The starting design is a 90-residue minibinder that lies with two helices and the loop following helix 1 against its target, a morphogenetic protein from Burkholderiales.

Target sequence: MKERPILFSAPMVRALLAGSKTQTRRPLKPQPAPNHPHDGGTKWVLKDGLHVPVGSVGHLSVREKQGLRCPYGQPGDRLWVREAWRTVAEADALPPRDLNEAHRIWNEADAPHQPGAGKLRPGMFMPRWASRITLEITAVRVERLQDISREDAMAEGIVIQPDGGYGLADTTHYHATDPRQSYFSLWEAINGPGSVEANPWVWAVTFPAVGPGHG

Starting binder sequence: MKTKRIVIYLPNKDVLDEIREAIEEEPVLYDLEFTSEEGEDNVRLIVDVPESEAESYIEYLKEFKEEMEAVAREYFGLSEEDAKISFEIE

Structure prediction before any mutation:
Amino acid sequence: MKERPILFSAPMVRALLAGSKTQTRRPLKPQPAPNHPHDGGTKWVLKDGLHVPVGSVGHLSVREKQGLRCPYGQPGDRLWVREAWRTVAEADALPPRDLNEAHRIWNEADAPHQPGAGKLRPGMFMPRWASRITLEITAVRVERLQDISREDAMAEGIVIQPDGGYGLADTTHYHATDPRQSYFSLWEAINGPGSVEANPWVWAVTFPAVGPGHG
Amino acid sequence: MKTKRIVIYLPNKDVLDEIREAIEEEPVLYDLEFTSEEGEDNVRLIVDVPESEAESYIEYLKEFKEEMEAVAREYFGLSEEDAKISFEIE
């Protein structure tokens, strides 16, 4: 069992804490050789920690045919969440290695900052002891981005809006009828224009809903 | 297998030590073996990767450029000019 960091933006952390986000998709890096005429013919199956391609594989390199290892882990592994954070303003000049658990932490995903909160610290450099969310991986798949189902788009954090449409809880990335289109709007905001049309292979990582603290 | 060398030029060892810790934990970079070299006016963080993957890795590393430069400015007090960080494929 291994434990690795994973970075989430504040809206995605809010979706985790609300319990609506139980999947995350990350692009394969590098992408396997693209073959748009074969977009429905390649499937990836997990065997002994490697995602091995089956079906249409003639376009893949020898290394890709041997199998891909998910950098985020495999079922049974854990991910600890890095997110944008702050500590006390008196510590603004201290790197994370010079902080300790006695320093108060504010997370940008929570309510607006309070008196005494210091400068925004990027999540990339959040130390493990400051992280409050740990996810257990229950499944990992390799999929084309555009093959996401309606259910999986909802598992990414898209929720039903009061008017029956779909979007993030803060009402951004709205689509009147299709949660997949809502998710694609979010994907392009993160990955840039054209990133949905490229239809990349992605790691689809599944984990249980984050429960409220059992207090 | 042909490799290419990615070099990250950092202002000093304190900045390098802080950035290296986060980079070596990053899942996409987890299996890469970074080494370092100290120069007269800078330090270098170095990794050799397969030639076919070099552009993908350097693009990924560049996604963190602004955050890395912020570490140099905010935690170590460097000026905006002295906090500049650059990336090369050799």

From helix 1, binder I19 and A22 rest on target F125, while binder E18 and E25 form salt bridges with target R97 and R82. The binder's loop sets P27 against target R4, P5, P71 and Y72. Helix 2 runs from target K29 and P30, past M124 and F125, to the loop holding P95 and P96.

All structures and binding outcomes here are computed, and none is measured in an experiment. Each variant carries one new mutation in the binder and is compared with the incumbent, the best design so far.

We begin with Y60M, in helix 2, where the tyrosine lies against target K29. Predicted binding is much weaker, and the variant has no reliable docked position. An aromatic ring offers a lysine a broad, electron-rich face, which flexible methionine probably cannot replace.

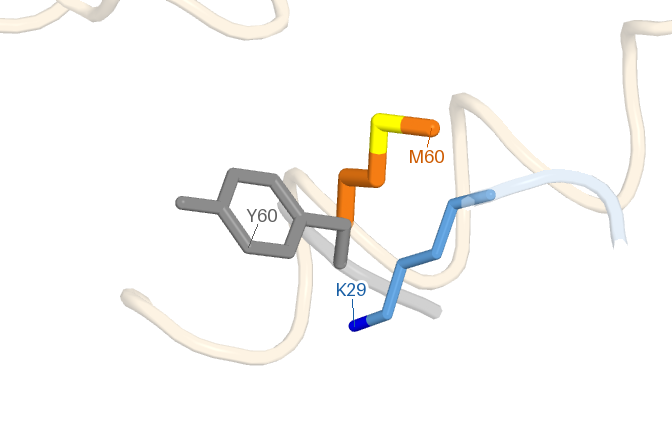
Y60M beside target K29, with the old side chain in gray, the new one in orange and target residues in blue. In every panel, a dashed line is a polar contact in that particular model; some don't hold up in repeat predictions, and the text doesn't count them.

M68Q changes a helix 2 methionine that only grazes target F125. The result is a large predicted loss, again without a dependable pose. So light a contact explains little, though a polar amide may be unwelcome beside this hydrophobic patch.

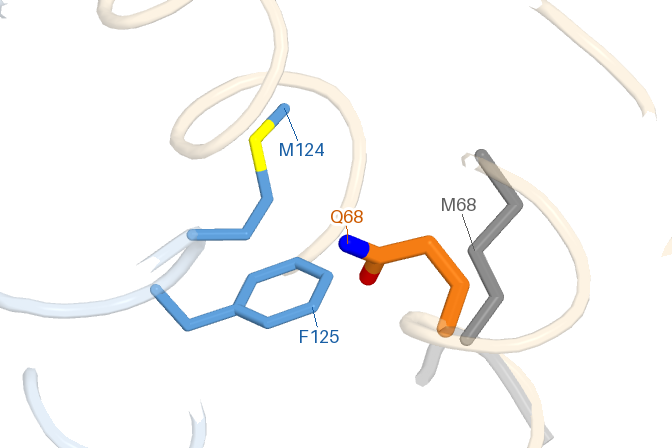
M68Q, laid onto the earlier design's pose, with target M124 and F125.

In S56R, arginine replaces a helix 2 serine that sits against target P30. Predicted binding falls sharply, and the placement of the binder becomes uncertain. One plausible cause is the positive charge introduced near target K29.

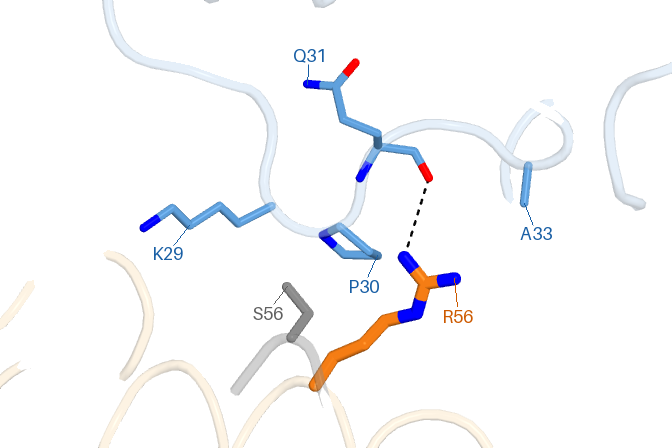
S56R with target K29, P30, Q31 and A33.

F64H alters the helix 2 ring that leans on target M124. This brings a large predicted loss. Histidine still contacts M124, and binder E18 gains a contact with target P96. The methionine likely prefers a larger, nonpolar ring as its partner.

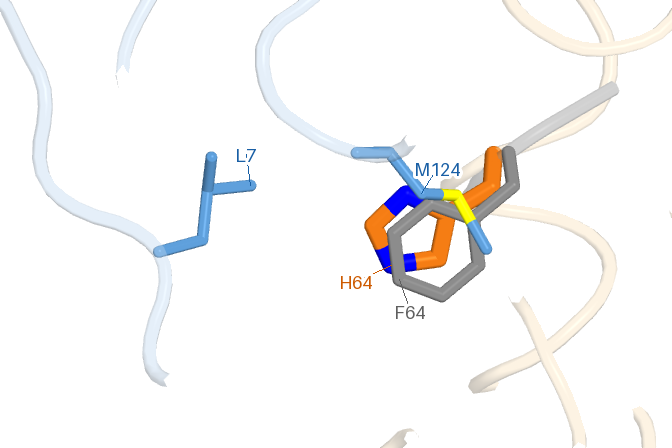
F64H with target L7 and M124.

V28S takes us to the binder's loop, where valine brushes target K29, P71 and Y72. Predicted binding is far weaker. Serine keeps faint contact with P71 and Y72 only. That change seems too small to be the explanation, so the branched valine may also help shape the loop.

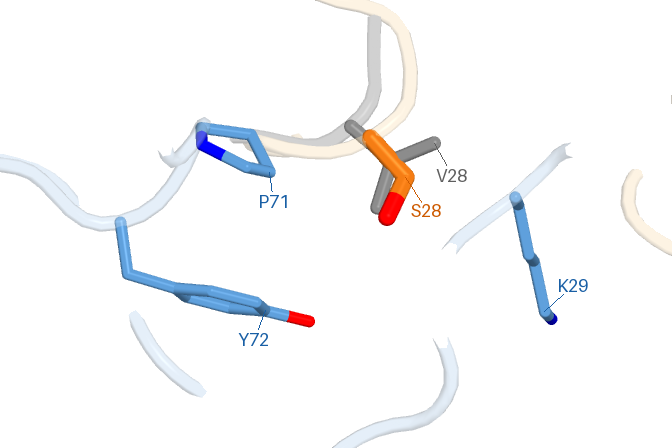
V28S with target K29, P71 and Y72.

In the same loop, E26A trims a glutamate that just reaches target M124. The predicted loss is large. Alanine skims target P5 instead, binder P27 loses its packing on P5, and binder E18 picks up target P95. These shifts suggest that the glutamate helps seat the loop.

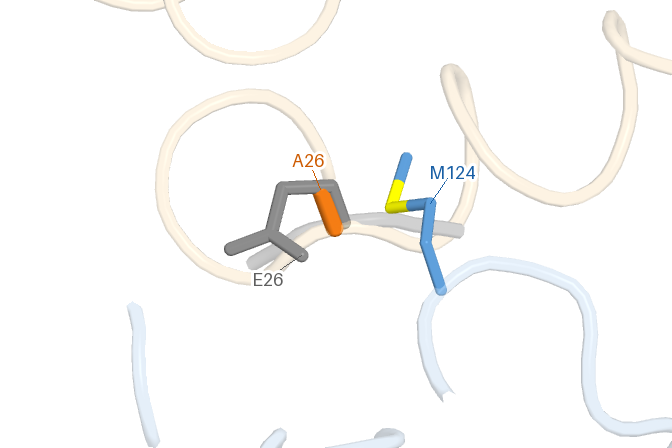
E26A with target M124.

E26D shortens that glutamate, with its light touch on target M124, by one carbon. Predicted binding is again much weaker, and no trustworthy pose emerges. Since aspartate keeps the charge, the position appears to need glutamate's length.

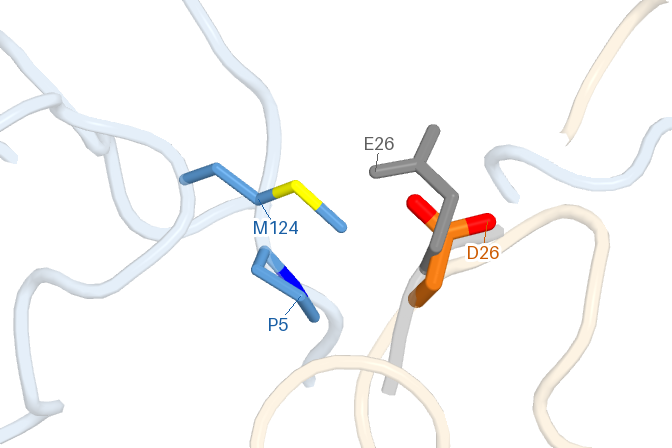
E26D with target P5 and M124.

E67D makes the same substitution in helix 2, where the glutamate packs against target P122 and F125. Predicted binding is stronger, and this variant becomes the incumbent. Aspartate retains the P122 contact, and binder E74 now packs against target K119. A shorter acid may crowd the nonpolar patch less, although the contacts do not settle the matter.

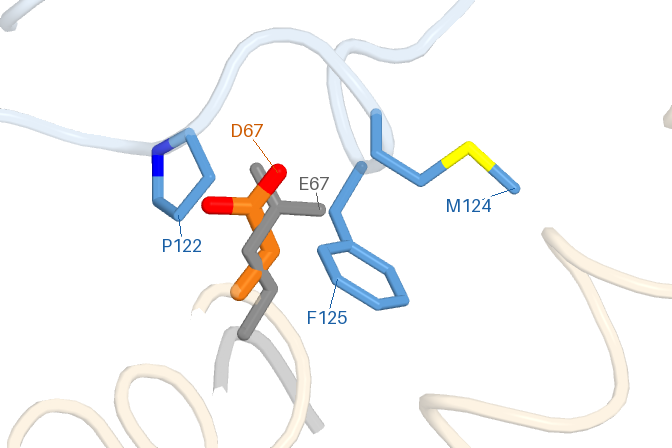
E67D with target P122, M124 and F125.

With D67 carried forward, S56K revisits the serine on target P30. A large predicted loss follows. Lysine still touches P30, but binder Y30 loses its packing on target R4, as does binder E74 on target K119. As with arginine, repulsion from target K29 is a reasonable suspect.

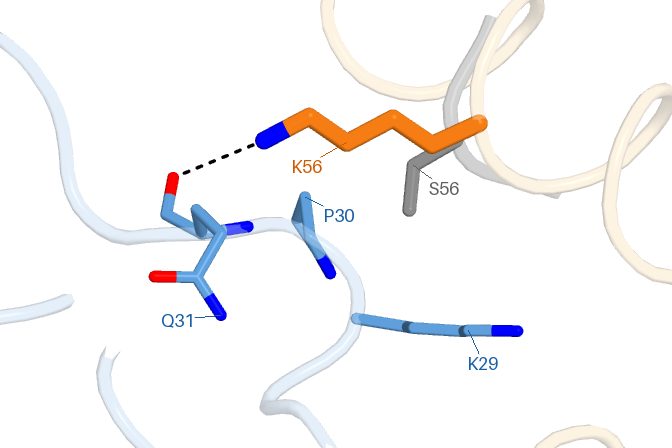
S56K with target K29, P30 and Q31.

S56Q puts a long, neutral side chain in place of that serine beside target P30. Predicted binding is essentially unchanged, and the incumbent keeps its serine. Glutamine holds the P30 contact and hydrogen-bonds to the backbone of target Q31, while binder E74 loses its packing on target K119. Length seems tolerable here, which points to charge as the trouble with arginine and lysine.

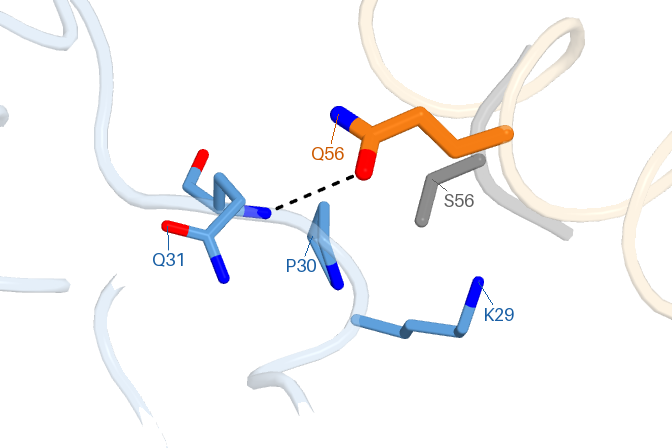
S56Q with target K29, P30 and Q31.

E18K reverses the charge of the helix 1 glutamate that pairs with target R97. Predicted binding drops steeply, with no convincing pose. Lysine would face another positive charge, probably turning attraction into repulsion.

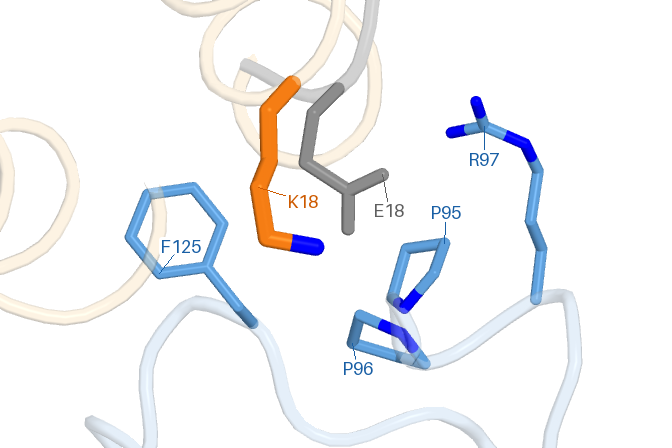
E18K with target P95, P96, R97 and F125.

E18F replaces the same partner of target R97 with an aromatic ring. The outcome is a predicted gain, and the new incumbent carries E18F+E67D. Phenylalanine packs against target P96 and F125, and binder M68 settles onto F125 too. Binder E74 and F76 give up packing on target K119 and P95, respectively. Covering nonpolar surface is apparently worth more here than an exposed salt bridge, whose energy is partly offset by stripping water from both charges.

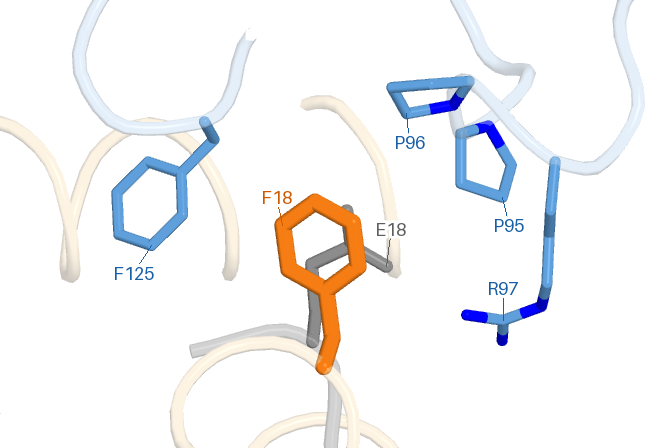
E18F with target P95, P96, R97 and F125.

E25W changes another helix 1 glutamate, which rests on target P5 and forms a salt bridge with target R82. Predicted binding is far weaker, and the binder finds no well-defined position. This site may depend on the charge pair or lack room for tryptophan, and one variant cannot separate the two.

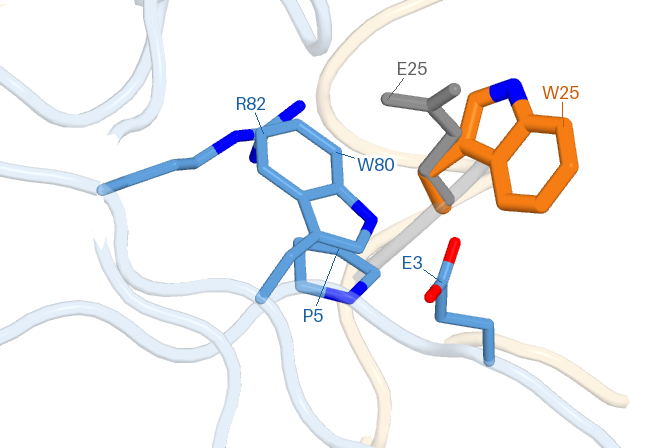
E25W with target E3, P5, W80 and R82.

Y75W enlarges a helix 2 tyrosine that nestles against target P95, P96 and R121 and hydrogen-bonds to R121. It gives a large predicted loss. Tryptophan keeps that packing, adds target A93 and F125, and hydrogen-bonds to the backbone of target D92. However, the hydrogen bond to R121 disappears, and binder M68 comes off F125. The particular fit of tyrosine seems to matter more than a wider contact surface.

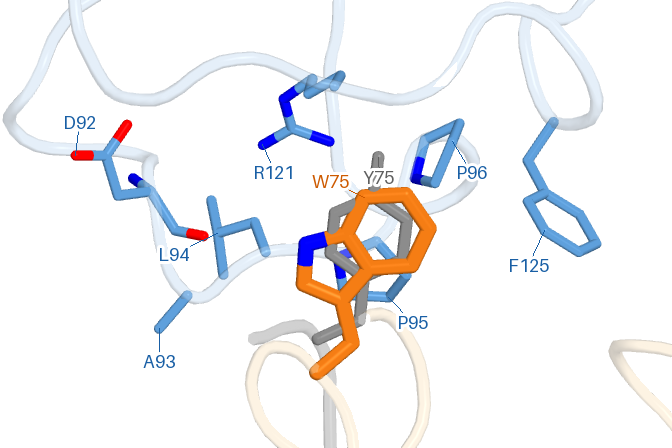
Y75W with target D92, A93, P95, P96, R121 and F125.

E63R reverses the charge of a helix 2 glutamate that, in the incumbent, only brushes target K29. Predicted binding stays about level, and the mutation is not kept. The arginine hydrogen-bonds to target N191. Having this alternative partner may explain why a positive charge is tolerated.

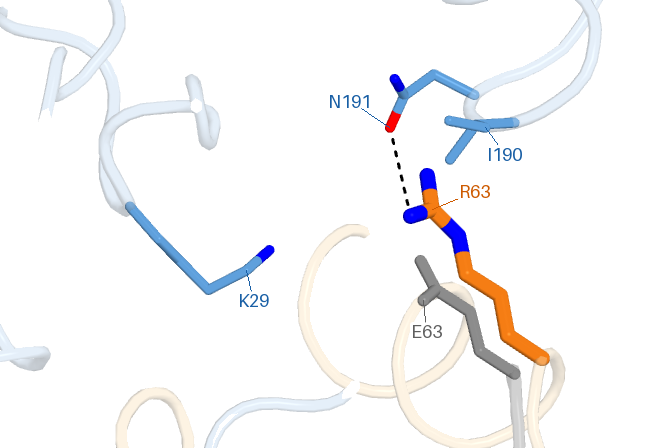
E63R with target K29, I190 and N191.

Y75V shrinks the tyrosine that lies on target P95 and P96 and hydrogen-bonds to target R121. Predicted binding weakens greatly. Valine reaches only P95, and binder V28 and M68 lose their packing on target K29 and F125. Binder E63 gains a salt bridge with K29, while binder E74 trades its salt bridge to target K119 for a backbone hydrogen bond. Both replacements for Y75 lose the hydrogen bond to R121, suggesting that the hydroxyl matters along with the ring.

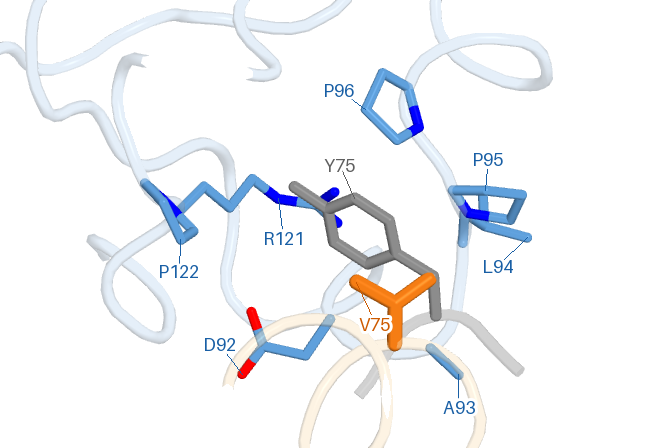
Y75V with target P95, P96, R121 and P122.

Y30D replaces a tyrosine in the binder's loop that lightly touches target K2 and R4. There is no appreciable change in predicted binding, so the incumbent stands. Aspartate makes no lasting contact with the target despite those basic neighbors. The position is probably too peripheral to contribute much.

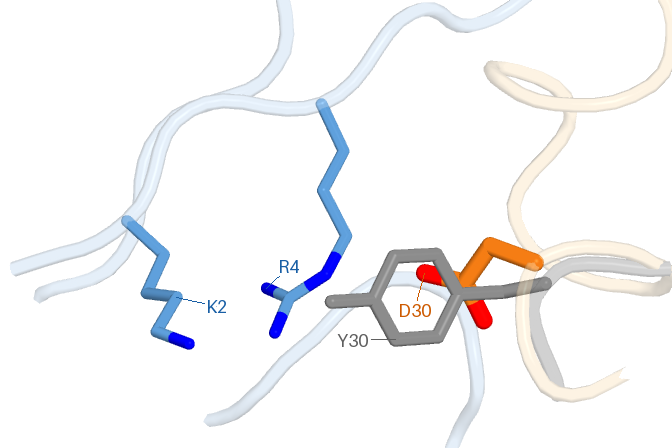
Y30D with target K2 and R4.

I23F enlarges a helix 1 isoleucine that is in marginal contact with target M124. Predicted binding is much weaker. Phenylalanine does pack against M124, so the contacts leave the loss unexplained. The ring may crowd neighboring binder side chains.

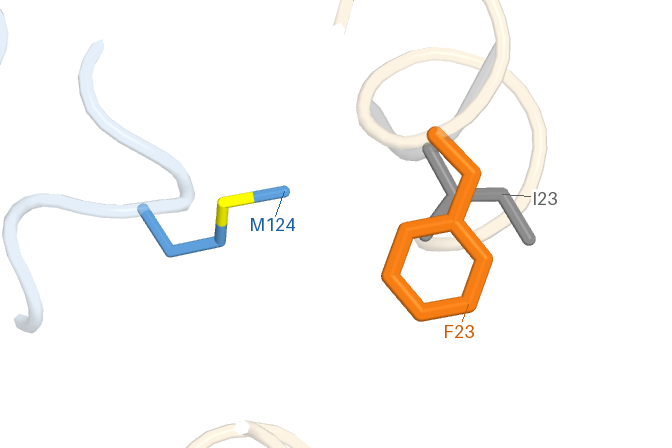
I23F with target M124.

The best design overall is E18F+E67D, with a confidently modelled interface and much stronger predicted binding than the starting design.

Final binder sequence: MKTKRIVIYLPNKDVLDFIREAIEEEPVLYDLEFTSEEGEDNVRLIVDVPESEAESYIEYLKEFKEDMEAVAREYFGLSEEDAKISFEIE

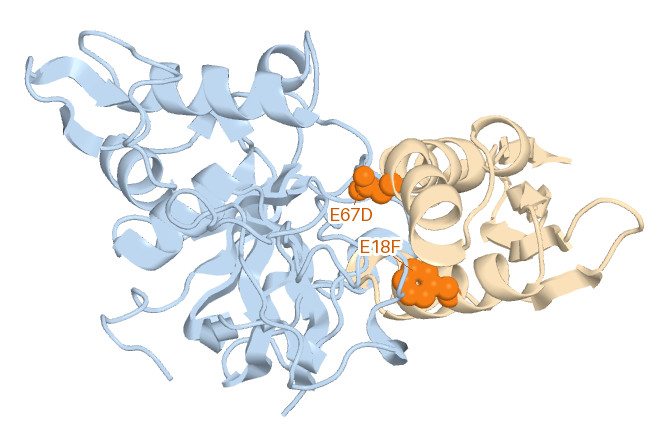
The final complex, with the target in pale blue, the binder in pale orange and the side chains of F18 and D67 as orange spheres.

The predictions favor a binder that covers the nonpolar patch formed by target P96, P122, M124 and F125. Binder F18, I19, A22, M68 and V71 surround F125, and binder F64 covers M124. Position 18 does best with an aromatic ring, positions 64 and 68 favor their nonpolar residues over polar replacements, and position 67 prefers the shorter acid.

Around this patch, the predictions favor tyrosine at binder position 75, against target P95, P96 and R121, and tyrosine at 60, against target K29. They also favor glutamate at 25, paired with target R82, and a loop that keeps E26 and V28 on either side of P27. Binder E53 and E74 form further salt bridges with target R63 and K119, although neither position is tested.

The changes to avoid, by these predictions, are positive charge at binder positions 18 and 56, bulky rings at 23 and 25, and shorter side chains at 26. Positions 30 and 63 tolerate the substitutions tried, and 56 accepts a neutral glutamine. Elsewhere, even a residue that scarcely touches the target can be costly to replace, and an added contact does not guarantee stronger predicted binding.